The target is a bacterial NIPSNAP protein, or possibly one domain of it.

Target sequence: MGLRTLFLMGLYFFGYAAALGQRPVYQLRIYKLHAGNEQHFHKRFSEQCMPIMRRYGFDIVFTSESGEAGHKDFVYLLRWKDRDTQNAAWKRFLADPEWVEIKRVTAARWGDLVDEVQDRSLDLLPYTPKPSQVP

Starting nanobody, numbered sequentially along the chain: QVQLQESGGGSVQAGGSLRLSCVASGSISSILVMDWYRQAPGKQRELVAGISSSGSTVYGDFVKGRFTISRDNAKNTVYLQMDSLKPEDTAVYYCAALIKDWKGEGDFYWGHGTQVTVSS

This is the structural model for those sequences.
């Protein structure tokens, strides 16, 4: 927030507002996997879902799994430049005809792969470590 | 409530350039993102480029580098500069706008399309 060096009066105001409008948004996705379908889910996500998501600018920071046998969660983190980009990308992805057909086919063959989805918006805290800041 | 009107389509030789424009009118204060899509005969509609009100962009893998999307918020206009055109770029190009509803979500609204034809 040290904007005092280059901006006087209106320039500070414009620069400050523009910087605030560009803050990244993080989105945490938590899927409760249907017991017995975990490998079908992972195959679909890695081989088909992720490539299609990349067409629409999805930036997947990590993918992970947690929990015990029969109670597995798939957890992944998305990073977005802003909320409008996030909203548009999801609308574009979910309407992709290839993805729609993939979901239909896999549901017909294996049933549901995911029992529950949780979606959480995250704001990074200012004390979050960064690799390039390590002395 | 939003009307989208595309212009700038036409025929060009391979290697040529075109600039598409799309003007939004109506309840324009709710427009969050403006996109260009295209649909060639026998193919599914595909995203060419999109731009948010803050200037964030996305490009389809096949067109990145040759096309440039830009936006004039004061005129509620989006542009697609199309350079190094190829015959496979022949399609109807559609403007779309993501309009935020009262719940803070929304959907895309579509223009009528403009034909782009690229000859060998």

None of these binders has been made or tested, so every structure and binding effect here is a computed prediction.

## Variant 1: D35R

Binder Asp35, in CDR1, becomes arginine. It has no assignable contacts, because the starting design cannot be placed reliably on the target. After D35R, how well does this binder bind?

Prediction: Probably less well than before. The placement stays uncertain, so no contact explains the cost of reversing this charge. The starting design remains the parent sequence, the best so far and the base for the next edit.

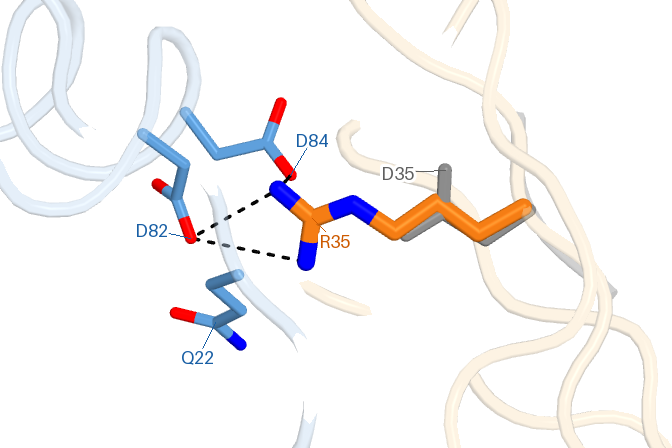
D35R near target Gln22, Asp82 and Asp84, with the old side chain gray, the new one orange and target residues blue. Each close-up shows one of several predicted models, with close polar atoms joined by dashes; the text goes by what most predictions agree on, which may be fewer bonds.

## Variant 2: V33T, S56V, L98D

One edit falls in each of the binder's CDRs, none at a residue with established contacts. Do they make this a weaker binder?

Prediction: Yes, a weaker binder. There is still no dependable binding position, and the three effects cannot be separated.

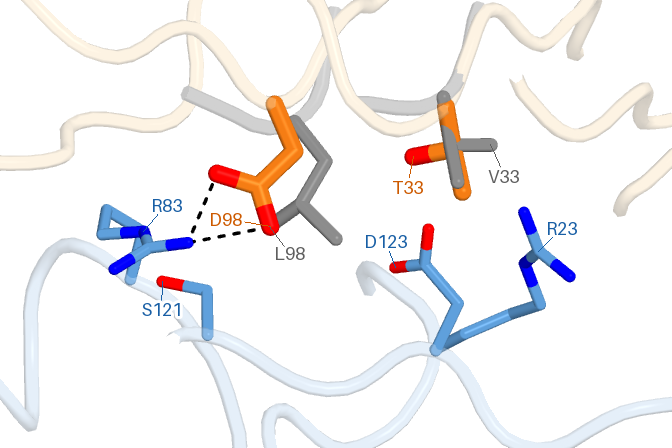
L98D and V33T, with target Arg23, Arg83, Ser121 and Asp123.

## Variant 3: L98I

Binder Leu98, in CDR3 and without a known partner, becomes its isomer isoleucine. How does this variant fare against the parent sequence?

Prediction: It fares far better. The binder now takes a defined position, with Ile98 resting against Lys91 and Arg92 on a target helix. Isoleucine branches closer to the backbone than leucine, a shape that may fit the hydrocarbon stems of those residues or steady CDR3. L98I is carried forward.

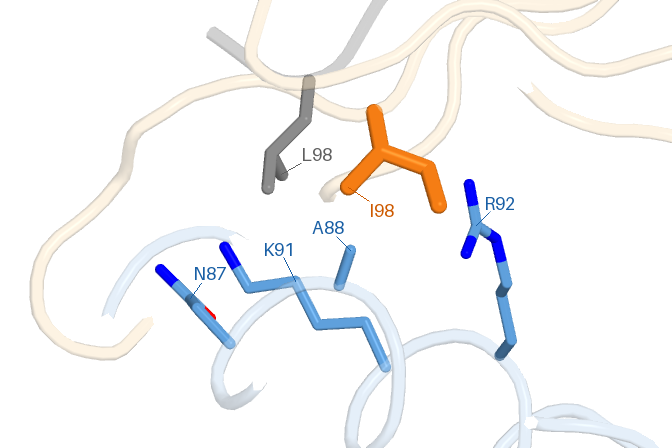
L98I, with target Asn87, Ala88, Lys91 and Arg92.

## Variant 4: V33A, V58E, F108M

In the binder, Val33 of CDR1 sits against target Ala88, Val58 of CDR2 grazes target Arg55, Tyr56 and Arg92, and Phe108 of CDR3 lies on target Lys91 and Ala95. After these three edits, how well does it bind?

Prediction: Probably far less well. The defined position is lost. Trimming a valine, adding a charge and removing an aromatic ring may together erode a nonpolar patch, but no single edit can be blamed.

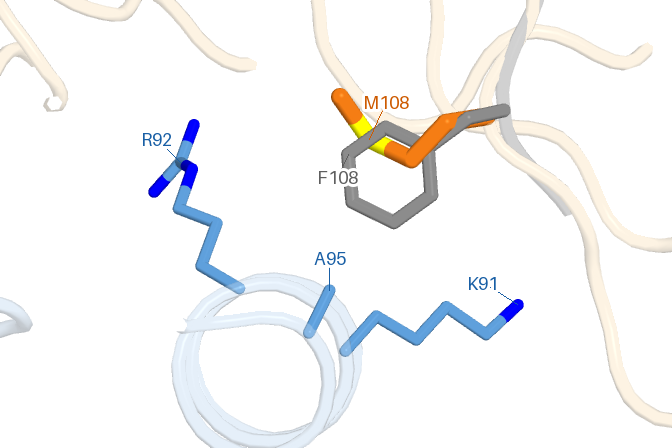
F108M, with target Lys91, Arg92 and Ala95.

## Variant 5: V33Y, G50D, I98D

Binder Val33 contacts target Ala88, binder Gly50 in CDR2 just reaches target Arg92, and binder Ile98 leans on target Lys91 and Arg92. Does introducing a tyrosine and two aspartates weaken binding?

Prediction: Yes, greatly, and no reliable complex emerges. Acids might seem suited to a lysine and an arginine, but a short charged side chain may be a poor substitute for close packing. Crowding by the tyrosine is another possibility.

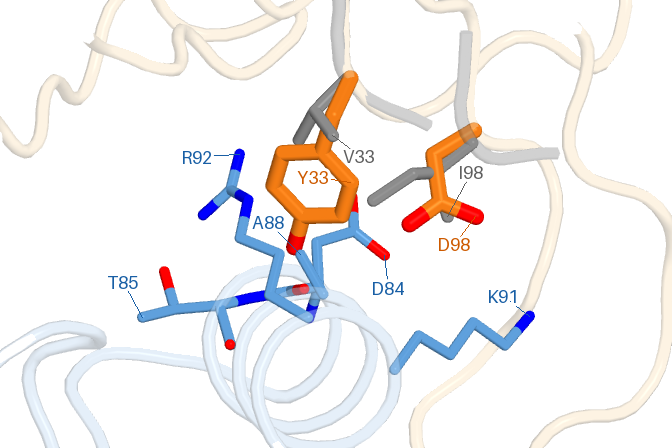
V33Y and I98D, with target Asp84, Thr85, Ala88, Lys91 and Arg92.

## Variant 6: G106T

Binder Gly106, in CDR3, has no lasting contact with the target. How does a threonine here compare with the parent sequence?

Prediction: It fares far worse, and the placement becomes uncertain. Contacts do not explain this. Threonine restricts the backbone more than glycine, which may be awkward in this particular sequence.

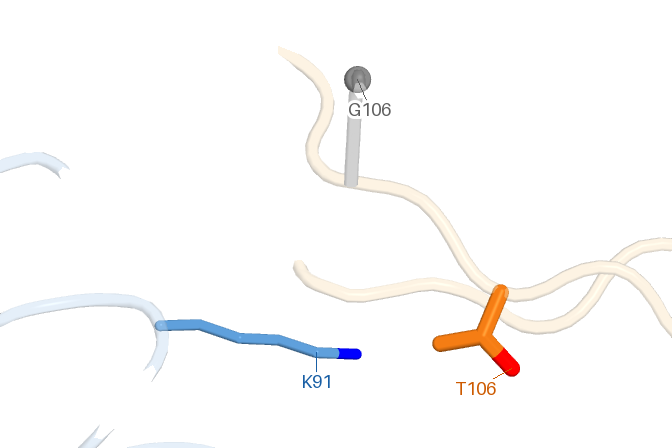
G106T, with target Lys91.

## Variant 7: I98V, D107L, F108Y

All three edits lie in the binder's CDR3. Ile98 meets target Lys91 and Arg92, Asp107 has no regular partner, and Phe108 covers target Lys91 and Ala95. With these replaced, how well does the binder bind?

Prediction: Probably much less well, with no settled position. Two edits look mild, removing one carbon and adding one hydroxyl, yet both alter residues that meet the helix. Either could matter, as could the loss of the acid.

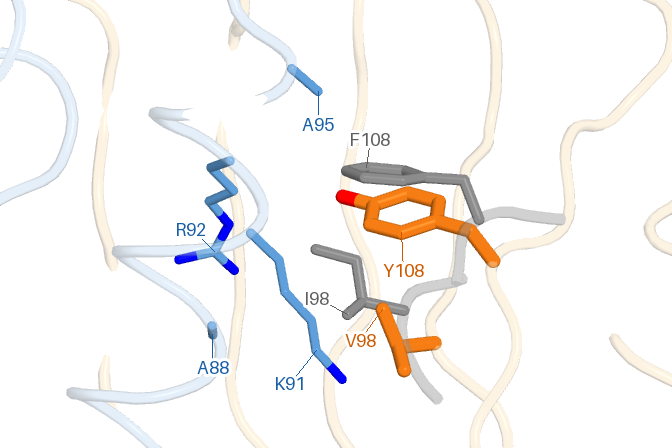
F108Y and I98V, with target Ala88, Lys91, Arg92 and Ala95.

## Variant 8: D101Q

Binder Asp101, in CDR3, only brushes target Lys91. Does the longer, neutral glutamine make for a weaker binder?

Prediction: Yes, a far weaker one that no longer docks convincingly. The aspartate may offer an attraction to the lysine that so light a contact understates.

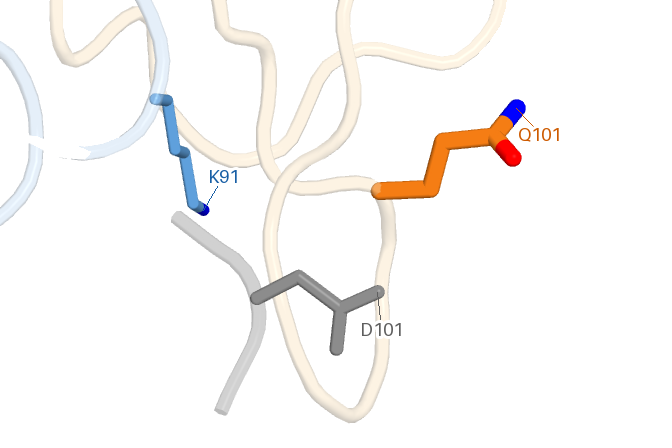
D101Q, with target Lys91.

## Variant 9: D101T

The same binder aspartate, at the fringe of target Lys91, now becomes threonine, which is polar and closer in size. How does this variant fare?

Prediction: It fares far worse than the parent sequence, again without a clear placement. Glutamine's length is therefore unlikely to be the whole problem, since both replacements remove the carboxylate.

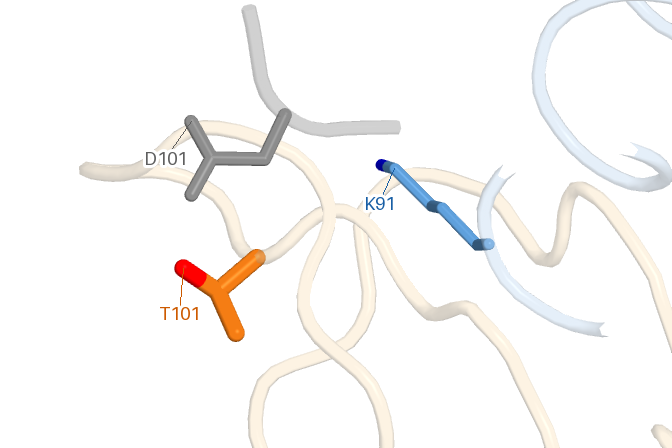
D101T, with target Lys91.

## Variant 10: G50N

Binder Gly50 lies just within reach of target Arg92. After it gains an asparagine side chain, how well does the binder bind?

Prediction: Probably far less well, and its position is no longer defined. There may be little room for a side chain here, which would also fit the result for the variant containing G50D.

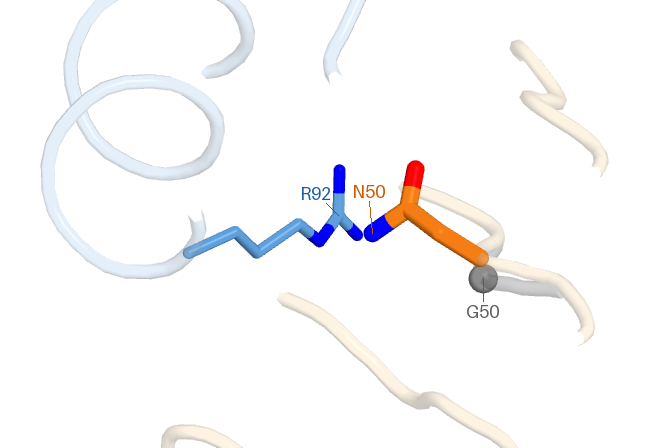
G50N, with target Arg92.

## Variant 11: D101Y

Binder Asp101, with its glancing contact to target Lys91, becomes tyrosine, whose ring can in principle lie along a lysine. Is this a weaker binder?

Prediction: Yes, by a wide margin, with no trustworthy complex. Three differently shaped neutral residues give the same result, suggesting that the aspartate matters for its charge or for shaping CDR3.

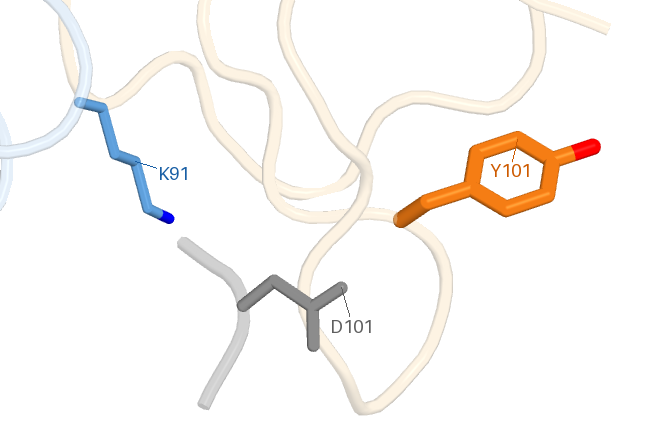
D101Y, with target Lys91.

## Variant 12: S52T

Binder Ser52, in CDR2, makes no consistent target contact. Threonine keeps its hydroxyl and adds a methyl group. How does the variant compare with the parent sequence?

Prediction: It fares better. Thr52 settles against target Asp84, although binder Ser56 loses a hydrogen bond to Lys81 in a target loop. The added packing seems to outweigh that loss, and S52T joins L98I in the parent sequence.

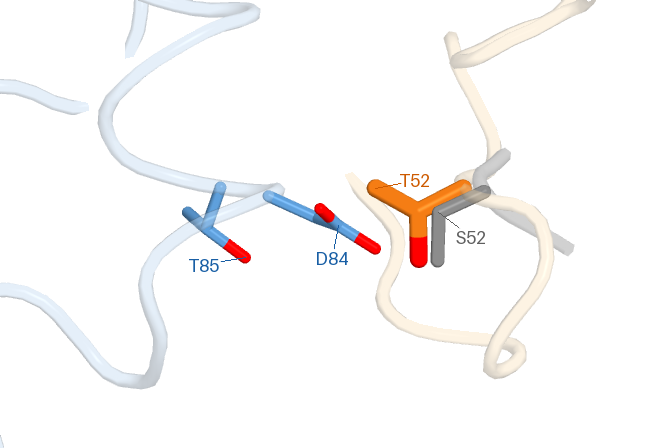
S52T, with target Asp84 and Thr85.

## Variant 13: S30T

The same exchange now comes at binder Ser30 in CDR1, which also lacks a stable partner. After S30T, how well does the binder bind?

Prediction: Probably about as well as before. Thr30 does not engage the target either, so the methyl presumably has nothing to rest on. The edit is not kept.

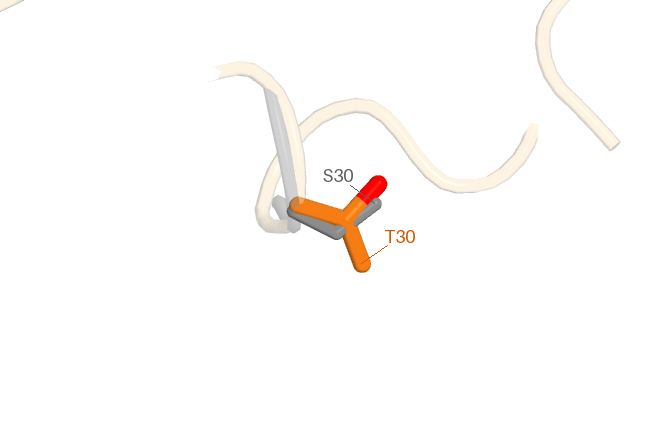
S30T, with no target residue near enough to draw.

## Variant 14: L32R

Binder Leu32, in CDR1, nestles against Asp84, Asn87 and Ala88 on the target helix. Does arginine here weaken binding?

Prediction: Yes, it does. Arg32 lies against target Asp84 and forms a salt bridge with it, but gives up Asn87 and Ala88. Elsewhere, binder Ser54 gains a hydrogen bond to target Asp82, and binder Ile98 and Trp102 reach target Ala88 and Asn87, respectively. Leucine's nonpolar fit is apparently worth more than these gains, and it stays.

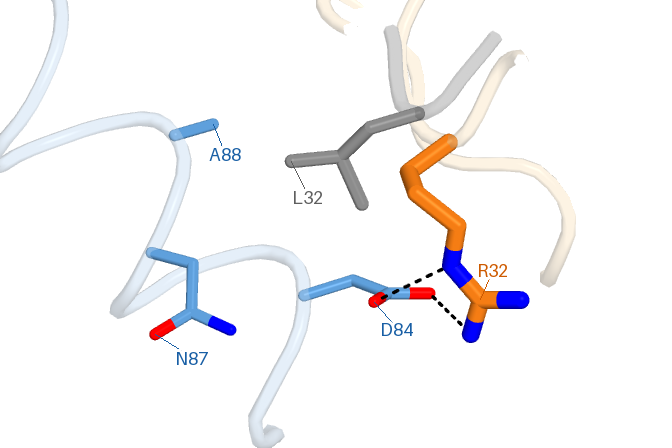
L32R, with target Asp84, Asn87 and Ala88.

## Variant 15: G106R

In the current parent sequence, binder Gly106 lightly touches target Lys91. How does an arginine at this position fare?

Prediction: It fares far worse, and the binder cannot be placed with confidence. A long positive side chain next to the lysine may disfavor this binding arrangement through repulsion.

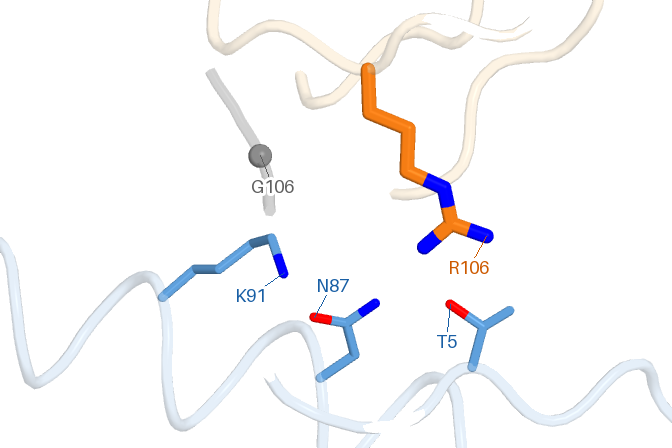
G106R, with target Thr5, Asn87 and Lys91.

## Variant 16: K100I, W102K, G106T

Within the binder's CDR3, Lys100 and Trp102 have no persistent contacts, while Gly106 skims target Lys91. After all three change, how well does the binder bind?

Prediction: Probably far less well, with no clear docking position. The old contacts are too slight to explain it. The loop may change shape, but the responsible edit is unknown.

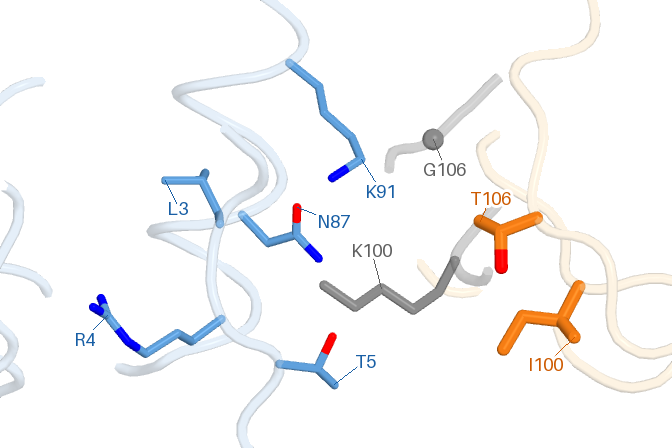
K100I and G106T, with target Leu3, Arg4, Thr5, Asn87 and Lys91.

## Variant 17: S53E, K100G, G106K

On the binder, Ser53 in CDR2 grazes target Asp84, Lys100 has no firm partner, and Gly106 grazes target Lys91. Do these edits make it a weaker binder?

Prediction: Not weaker, just about equivalent, although it sits differently on the target. Glu53 holds no lasting contact, Gly100 brushes target Leu94, and Lys106 brushes target Val114, Asp115 and Val117. The tie thus says little about how these residues would suit the previous arrangement. The parent sequence is unchanged.

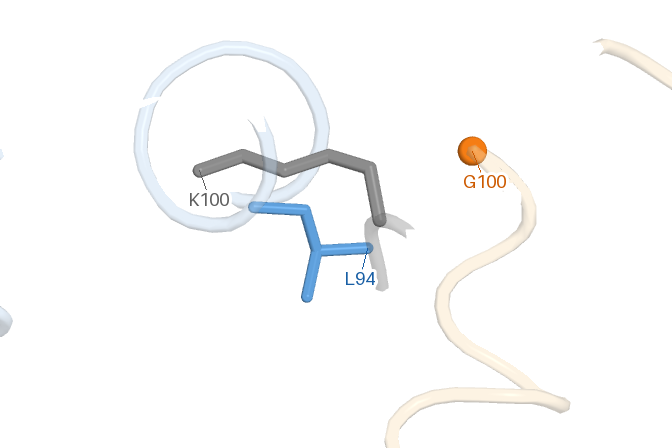
K100G, with target Leu94.

## Variant 18: V33A, T57A, G106T

On the binder, Val33 rests on target Ala88, Thr57 in CDR2 has no regular contact, and Gly106 just reaches target Lys91. How does this combination fare against the parent sequence?

Prediction: It fares far better. Thr106 lies against target Lys91 and forms a backbone hydrogen bond with it. Ala33 only skims target Ala88 and Arg92, and Ala57 remains without a steady partner. Meanwhile, binder Ile98 gains packing with target Ala88, and binder Ser56 gains a hydrogen bond to target Thr85.

Both V33A and G106T appear in earlier variants predicted to be much worse, so context seems decisive. Perhaps the smaller alanine lets the helix settle where Thr106 can engage it, but no edit can be credited alone. All three are kept.

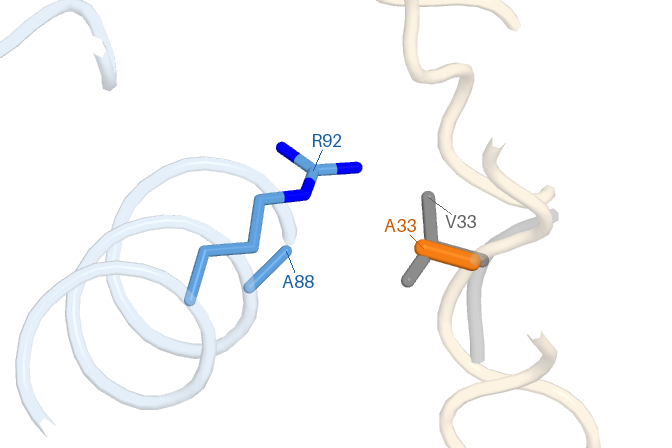
V33A, with target Ala88 and Arg92.

## What the target wants

The best design overall is variant 18, which carries V33A, S52T, T57A, L98I and G106T. It is predicted to bind far better than the starting nanobody, through a confidently modelled interface.

Final sequence: QVQLQESGGGSVQAGGSLRLSCVASGSISSILAMDWYRQAPGKQRELVAGITSSGSAVYGDFVKGRFTISRDNAKNTVYLQMDSLKPEDTAVYYCAAIIKDWKGETDFYWGHGTQVTVSS

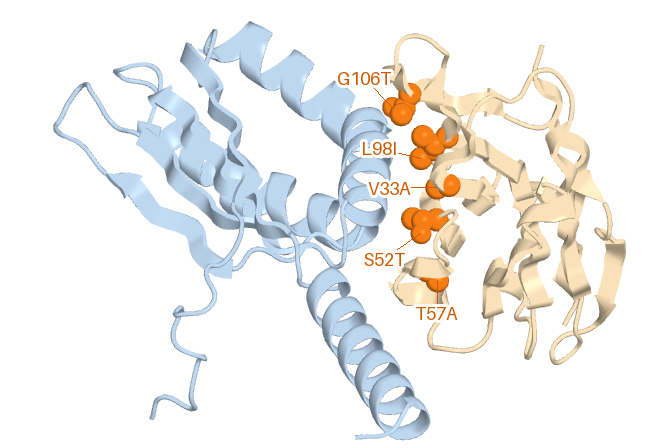
The whole final complex, with the target pale blue, the binder pale orange and side chains that differ from the start as orange spheres.

The predictions favor a binder that fits closely along the target's helical stretch from Asp84 to Ala95. Three nonpolar binder residues supply much of that fit: Leu32 on target Asp84, Asn87 and Ala88, Ile98 on target Ala88 and Lys91, and aromatic Phe108 on target Lys91, Arg92 and Ala95. Compact threonines at binder positions 52 and 106 add packing on target Asp84 and Lys91, respectively. Only Ile98 and Thr52 have gains isolated by single edits, while Thr106 is favored only in its final combination.

Polar and framework contacts extend this core. In the final model, binder Asp35 forms a salt bridge with target Arg92, which argues for an acid there, and binder Ser56 hydrogen bonds to target Lys81 and Thr85. Binder Leu47 and Val58 offer nonpolar surfaces to target Tyr56. Also from the binder's framework, Gln44 meets target Pro97 and Glu98, and Arg45 hydrogen bonds to the backbone of target Ala95.

The predictions also favor keeping binder Gly50 and Asp101, however slight their contacts look. They disfavor arginine at binder positions 32, 35 and 106, and every tested combination that replaces Ile98 or Phe108. Although this target surface is rich in charged residues, the predicted gains come from small adjustments of shape, and none from adding a charge.